# A nanobody on the helical face of a nucleotidyl transferase domain

The surface covered by this nanobody consists of a helix near the target's N-terminus, part of a second helix, and adjoining loops. It is largely nonpolar, with several charged side chains. The target is a polymerase nucleotidyl transferase domain-containing protein from Actinomycetes.

Target sequence: MIDAATPILKALAAERGFTDLALFGSVARGQSRMDSDVDLLVRPPQGATISDLVDLRELFERVLDRPVDLVTYGGLKAGIDDVIFRDSVAL

Starting binder: QVQLQESGGGLVQAGGSLRLSCAASGTISSDDPFGWYRQAPGKEREFVATILGRGFTDYADSVKGRFTISRDNAKNTVYLQMNSLKPEDTAVYYCAVFLLRRRVQVYWGQGTQVTVSS

A model of the two together, with the target as the first chain:
């Protein structure tokens, strides 16, 4: 499911100017559970709004039929961000 | 309920062209993304191309510049034009649709064989 959906997620993001889609969290670490949220990291285009992120997250949830936690690179902070980067898997 | 029927596969010499069709029946929105995937023997299924509801397209690197996906909403049909075919393109090709307006189901076609001889 996630493998077949990945190119669709990337296309949906790219259509809206988002780049560098990556998987992180428990799914990226290989600790996937069928009921786990899908944690995704994305780079928004200049001028993107919170509404743009909410809309993209909702599209991802429709495609994946699972809750999605969508995080941006610009919102990360030192320390916590290092763990996320180390565990992330580029899509 | 949705059904997808691929057609247009066959045997072709390297450098040749084929056009695959994927006819969809059932309740599908013009907003629902379509994709083409392929699976060669002993390999995992891989992404080939996608077309989104508003016309945005994307391709796997291995087919960029050679393959073109297109959509005819009046016929509810998606096409894959495959040019400059290589033996490495030999696979069963599947189309899929992702339904965005319901709790998600991806629907797959049965596949069509493409064989590219050297």
């Amino acid at each position: 499911m996630i493998d077949a959906a990945t190119p669709i997620l990337k296309a949906l993001a790219a259509e809206r100017g988002f780049t560098d889609l990556a998987l992180f969290g428990s799914v990226a670490r290989g600790q996937s559970r069928m009921d786990s949220d899908v944690d995704l990291l994305v780079r928004p285009p200049q001028g993107a709004t919170i509404s743009d992120l909410v809309d993209l997250r909702e599209l991802f949830e429709r495609v994946l039929d699972r809750p999605v936690d969508l995080v941006t690179y610009g919102g990360l902070k030192a320390g916590i961000d290092d763990v996320i980067f180390r565990d992330s898997v580029a899509l | 309920q949705v059904q997808l029927q691929e057609s247009g596969g066959g045997l072709v010499q390297a450098g040749g062209s084929l056009r695959l069709s994927c006819a969809a029946s059932g309740t599908i929105s013009s907003d629902d993304p379509f994709g083409w995937y392929r699976q060669a023997p002993g390999k995992e299924r891989e992404f080939v191309a996608t077309i989104l509801g508003r016309g945005f397209t994307d391709y796997a690197d291995s087919v960029k510049g050679r393959f073109t996906i297109s959509r005819d909403n009046a016929k509810n049909t998606v096409y894959l034009q495959m040019n400059s075919l290589k033996p490495e393109d030999t696979a069963v090709y599947y189309c899929a649709v992702f339904l965005l307006r319901r709790r998600v189901q991806v629907y797959w076609g049965q596949g069509t064989q493409v064989t590219v001889s050297s």

Numbering is sequential along each chain, without an antibody scheme. Initially, binder framework residues Tyr37, Phe47 and Trp108 cover target Ala4 and Pro7. CDR1 and CDR2 meet the same helix from Ile8 to Glu15, while CDR3 spans from the target's N-terminus to its Arg62 and Asp65.

All structures and binding outcomes here are predicted rather than measured. Each round makes replacements in the running best and is compared with it.

## Round 1: F56S+L100W

Under F56S+L100W, predicted affinity drops sharply. Binder Phe56 originally lies against target Ala11, Ala14 and Glu15, and binder Leu100 against target Arg62. The variant cannot be placed reliably. Serine gives up a broad nonpolar surface and tryptophan adds bulk, so either could be responsible. The starting design remains the running best.

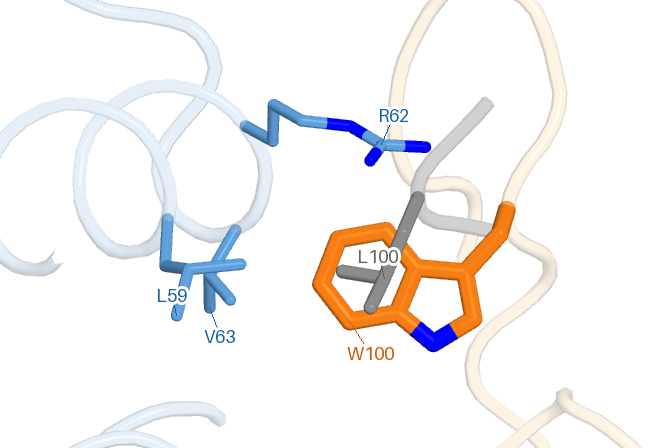
L100W with target Leu59, Arg62 and Val63, showing the old side chain in gray, the new in orange and the target residues in blue. In every panel, a dashed line is a polar contact in that particular model; the text counts only contacts that most of the models share.

## Round 2: L52Y

If L52Y is made, the binder is expected to bind far worse. Leu52 in CDR2 nestles among target Ala11, Leu12 and Glu15, and with tyrosine no dependable complex emerges. This spot probably has little tolerance for a large, rigid ring. Leucine stays.

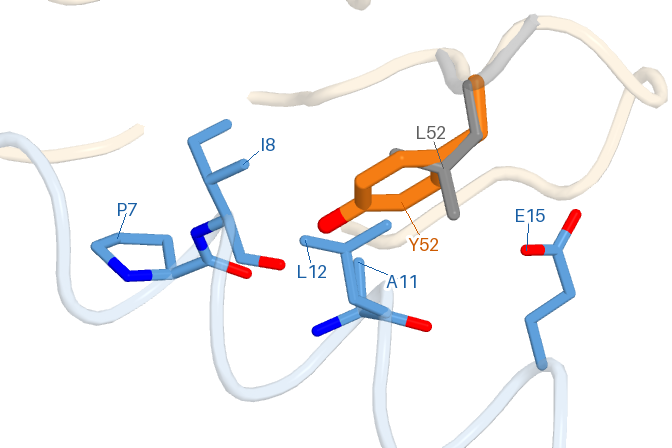
L52Y laid onto the earlier design's pose, with target Pro7, Ile8, Ala11, Leu12 and Glu15.

## Round 3: F56L+R103K

The F56L+R103K variant is predicted to bind much less strongly than the running best, and its position on the target is uncertain. Leucine offers less surface than binder Phe56 spreads over the first helix. Lysine keeps the charge of binder Arg103, but lacks the guanidinium group that forms a salt bridge with target Asp65. The two effects cannot be separated, and neither replacement is kept.

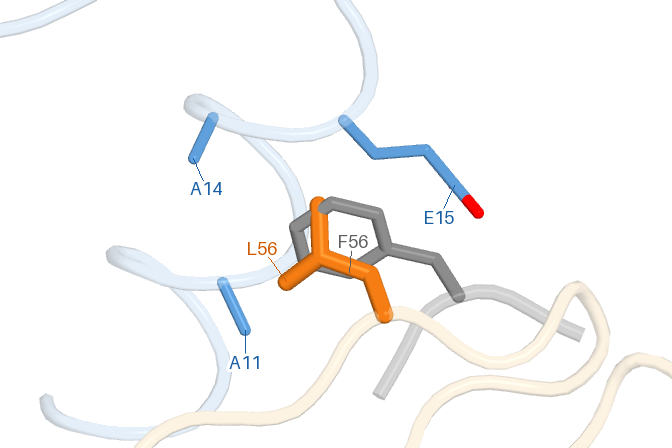
F56L beside target Ala11, Ala14 and Glu15.

## Round 4: L52F+R103W

The short version for L52F+R103W: likely much worse binding. No trustworthy pose is found. Phenylalanine may crowd target Ala11, Leu12 and Glu15, where binder Leu52 fits, and tryptophan cannot reproduce the charge pairing with target Asp65. The pair is discarded.

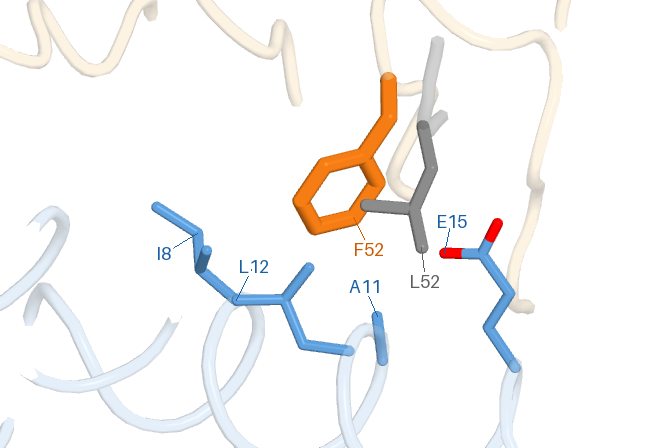
L52F near target Ile8, Ala11, Leu12 and Glu15.

## Round 5: Q105P

If you make Q105P, predicted binding goes up. Gln105 in CDR3 has no consistent partner, whereas proline rests against target Asp65. Proline also restricts the backbone, so the gain may reflect loop shape as well as the new contact. This variant becomes the running best.

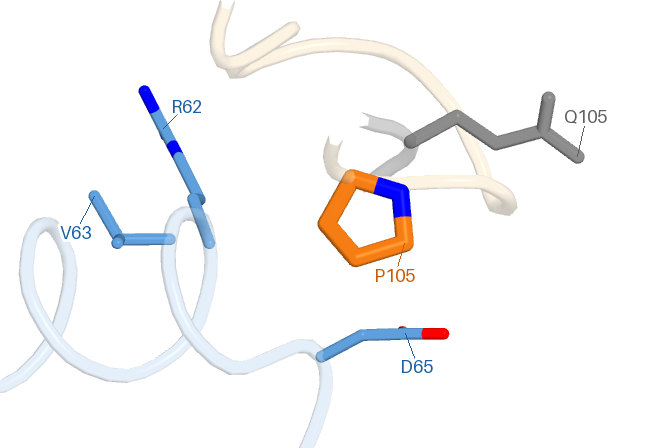
Q105P with target Arg62, Val63 and Asp65.

## Round 6: L52F

As a result of L52F, much of the computed affinity is lost. Leucine's fit against target Ala11, Leu12 and Glu15 gives way to an unresolved binding mode. Phenylalanine is harmful alone, which suggests that the ring, more than the hydroxyl, is tyrosine's problem in round 2. The binder keeps Leu52.

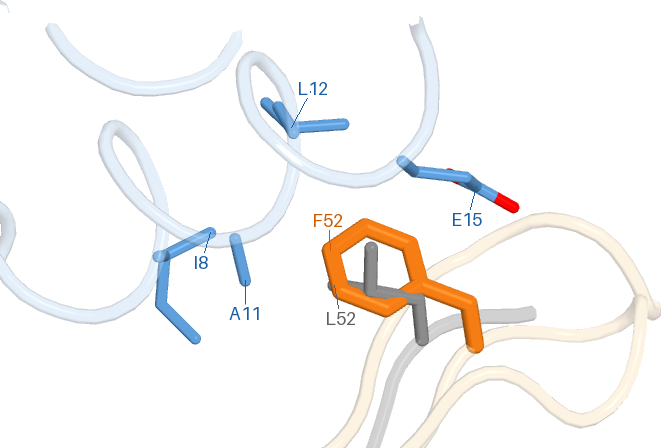
L52F among target Ile8, Ala11, Leu12 and Glu15.

## Round 7: T50F

Under T50F, modelled affinity falls steeply. The small Thr50 of CDR2 touches target Ile8, as do binder Pro33 and Phe98. The variant has no convincing pose, plausibly because a phenyl ring overfills this shared space. Threonine is retained.

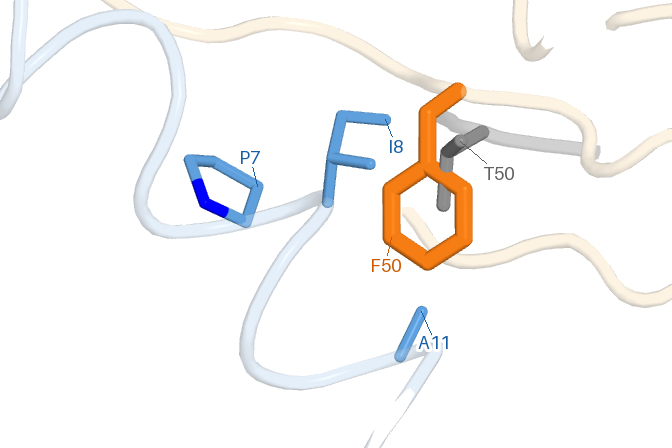
T50F beside target Pro7, Ile8 and Ala11.

## Round 8: L100G

If L100G is made, the binder is predicted to bind far worse. Leu100 in CDR3 leans on target Arg62, while glycine makes a hydrogen bond to that residue, backbone to backbone. The bond apparently cannot repay the lost packing, and glycine may also loosen the loop. The replacement is dropped.

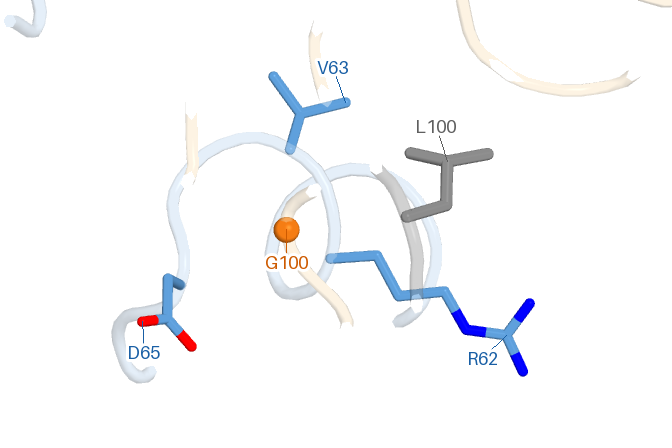
L100G with the old binder laid onto the new pose, beside target Arg62, Val63 and Asp65.

## Round 9: P33K+F56R

For P33K+F56R, predicted binding is much weaker than that of the running best. Binder Pro33 normally meets target Ile8, and binder Phe56 covers target Ala11, Ala14 and Glu15. The variant's contacts are uncertain, but putting charges on largely nonpolar surface is probably costly, even with a glutamate nearby. Neither is carried forward.

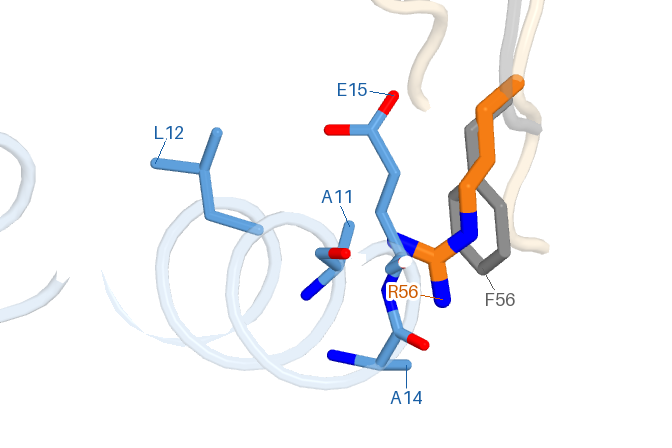
F56R laid onto the earlier design's pose, with target Ala11, Leu12, Ala14 and Glu15.

## Round 10: P105F

The short version for P105F: likely worse binding. Binder residue 105 trades its contact with target Asp65 for contacts with target Met1, Val63 and Leu64. That broader packing does not explain the decline; losing proline's backbone restraint might. Proline stays.

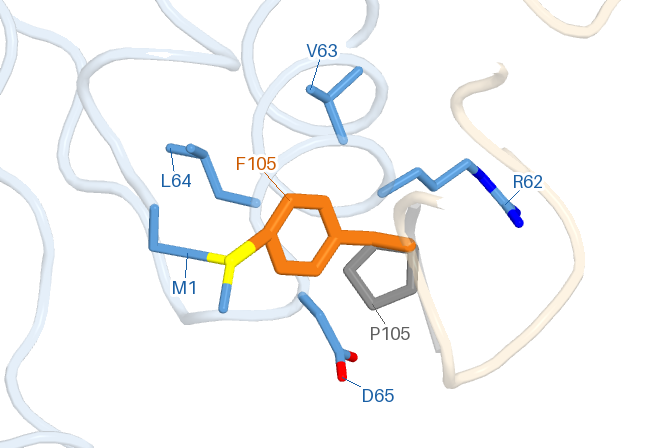
P105F with target Met1, Arg62, Val63, Leu64 and Asp65.

## Round 11: F98Y+L100F

If you make F98Y+L100F, computed binding goes down. In CDR3, Tyr98 preserves the contacts with target Ala5 and Ile8, reaches target Val63, and hydrogen bonds to the backbone of target Ala4. Binder Phe100 extends beyond target Arg62 to Leu59 and Val63. The contacts alone leave the loss unexplained, though burying a hydroxyl or fitting another ring could carry a cost. Both are set aside.

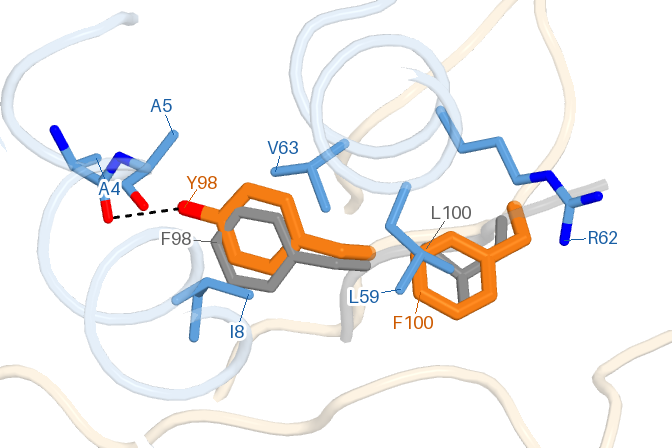
F98Y+L100F with target Ala4, Ala5, Ile8, Leu59, Arg62 and Val63.

## Round 12: D58Y+L100M

As a result of D58Y+L100M, predicted affinity is gained. Asp58 in CDR2 has no lasting contact, but tyrosine lies across target Lys10, Ala11 and Ala14. Binder Met100 keeps target Arg62 and adds Val63, while binder Pro105 loses touch with target Asp65.

A flat ring suits alanines and the hydrocarbon stem of lysine, and flexible methionine can adapt to an uneven surface. Either could supply the gain, and both enter the running best.

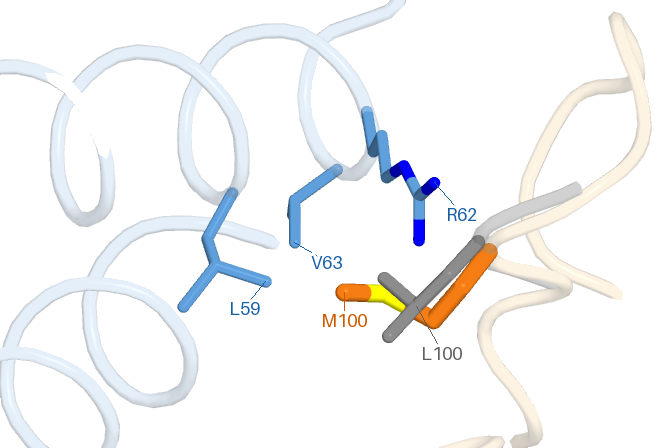
L100M beside target Leu59, Arg62 and Val63.

## Round 13: L52N+F98L

Under L52N+F98L, expected affinity moves far downward, and no reliable complex is modelled. Asparagine puts a polar amide where binder Leu52 meets target Ala11, Leu12 and Glu15. Leucine replaces the ring of binder Phe98, which by now spans target Ala4, Ala5, Ile8 and Val63. Either may weaken the nonpolar centre of the interface, and neither is kept.

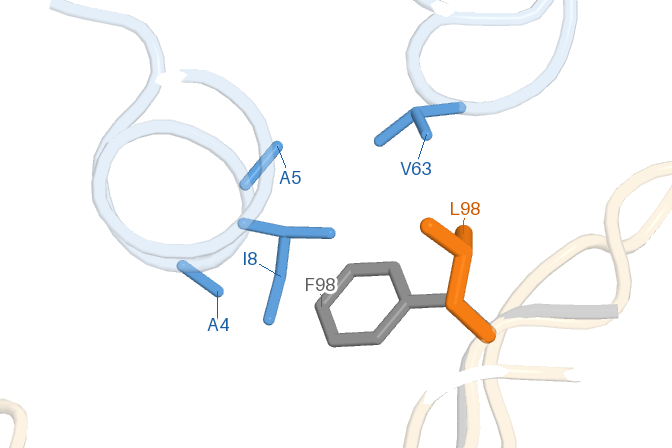
F98L laid onto the earlier design's pose, with target Ala4, Ala5, Ile8 and Val63.

## Round 14: P33L+R54N

If P33L+R54N is made, the binder is expected to bind worse. Residue 33 in CDR1 shifts from target Ile8 to Leu12. In CDR2, Arg54 only grazes target Glu15, whereas asparagine hydrogen bonds to it. Leaving Ile8, or removing a positive charge near Glu15, may outweigh the new contacts. The running best is unchanged.

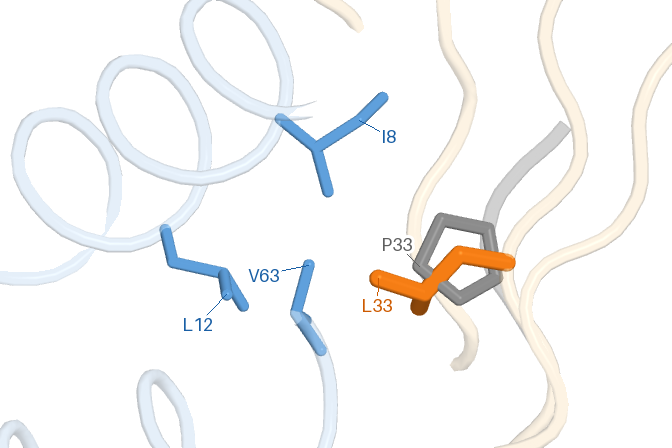
P33L near target Ile8, Leu12 and Val63.

## Round 15: P33I+L99F

The P33I+L99F variant is predicted to bind more strongly than the running best. Binder Ile33 holds on to target Ile8 while adding Leu12, perhaps because it branches closer to the backbone than leucine does. In CDR3, Leu99 has no stable contact and Phe99 merely brushes target Arg62. Binder Val106 also regains its starting contact with target Met1. The contacts point toward isoleucine, but its share is not isolated. Both replacements are carried forward.

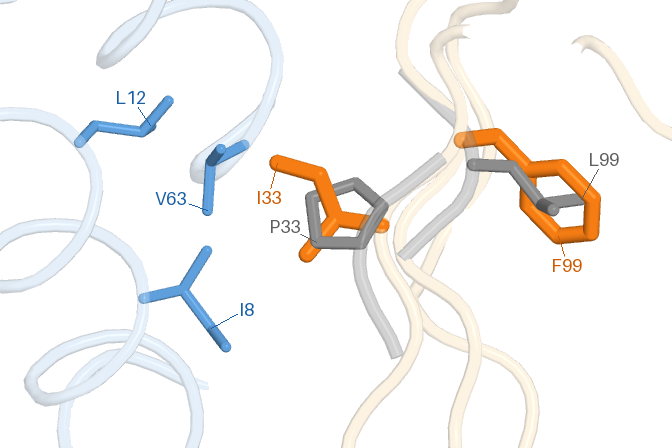
P33I+L99F with target Ile8, Leu12 and Val63.

## Round 16: L52Y+R103K

The short version for L52Y+R103K: a large predicted loss of binding. Binder Tyr52 keeps leucine's neighbours and adds hydrogen bonds to target Glu15 and the backbone of target Ala11. However, binder Phe56 loses target Ala14, and binder Lys103 makes only glancing contact with target Asp65 in place of the salt bridge. Crowding at 52 would fit earlier rounds, and the lost bridge may add to the cost. The pair is discarded.

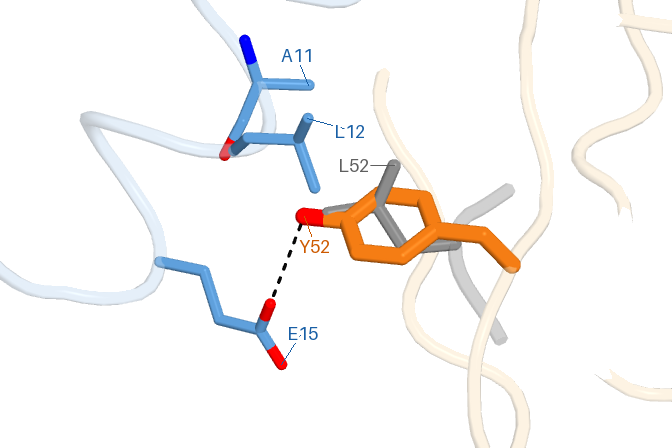
L52Y beside target Ala11, Leu12 and Glu15.

## What this target wants from a binder

The overall best is the round 15 design, carrying P33I+D58Y+L99F+L100M+Q105P. It has a confidently modelled interface and is predicted to bind far better than the start.

Final binder: QVQLQESGGGLVQAGGSLRLSCAASGTISSDDIFGWYRQAPGKEREFVATILGRGFTYYADSVKGRFTISRDNAKNTVYLQMNSLKPEDTAVYYCAVFFMRRRVPVYWGQGTQVTVSS

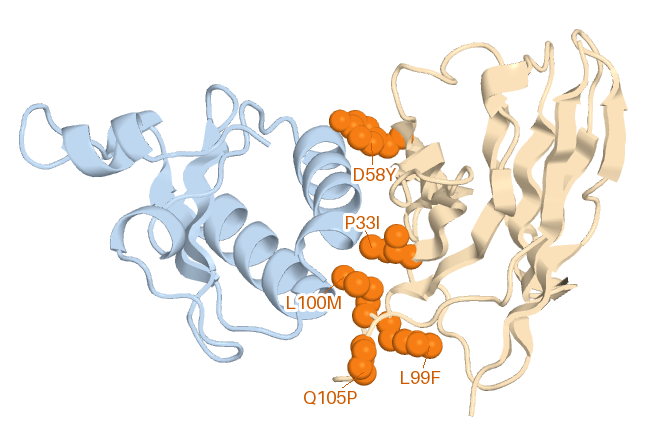
The final complex, with the target pale blue, the binder pale orange and the side chains that differ from the start as orange spheres.

The predictions favor closely fitted, mostly nonpolar cover for the target's first helix. Binder Ile33, Thr50 and Phe98 surround target Ile8, while binder Leu52 and the aromatic Phe56 and Tyr58 gather around target Ala11. Framework Tyr37, Phe47 and Trp108 hold the start of that helix, although they are never varied.

At the second helix, the favored design puts a flexible Met100 against target Leu59, Arg62 and Val63, with binder Pro105 possibly steadying CDR3. Binder Arg54 and Arg103 form salt bridges with target Glu15 and Asp65 respectively, though Arg54 also lies near the like charge of target Arg16.

Single replacements argue against aromatic rings at binder position 52, phenylalanine at 50 or 105, and glycine at 100. Paired replacements suggest, less firmly, leaving Phe56, Phe98 and both arginines in place. Extra hydrogen bonds repeatedly accompany weaker computed binding, so the predictions favor preserving side-chain fit over adding polar contacts at its expense.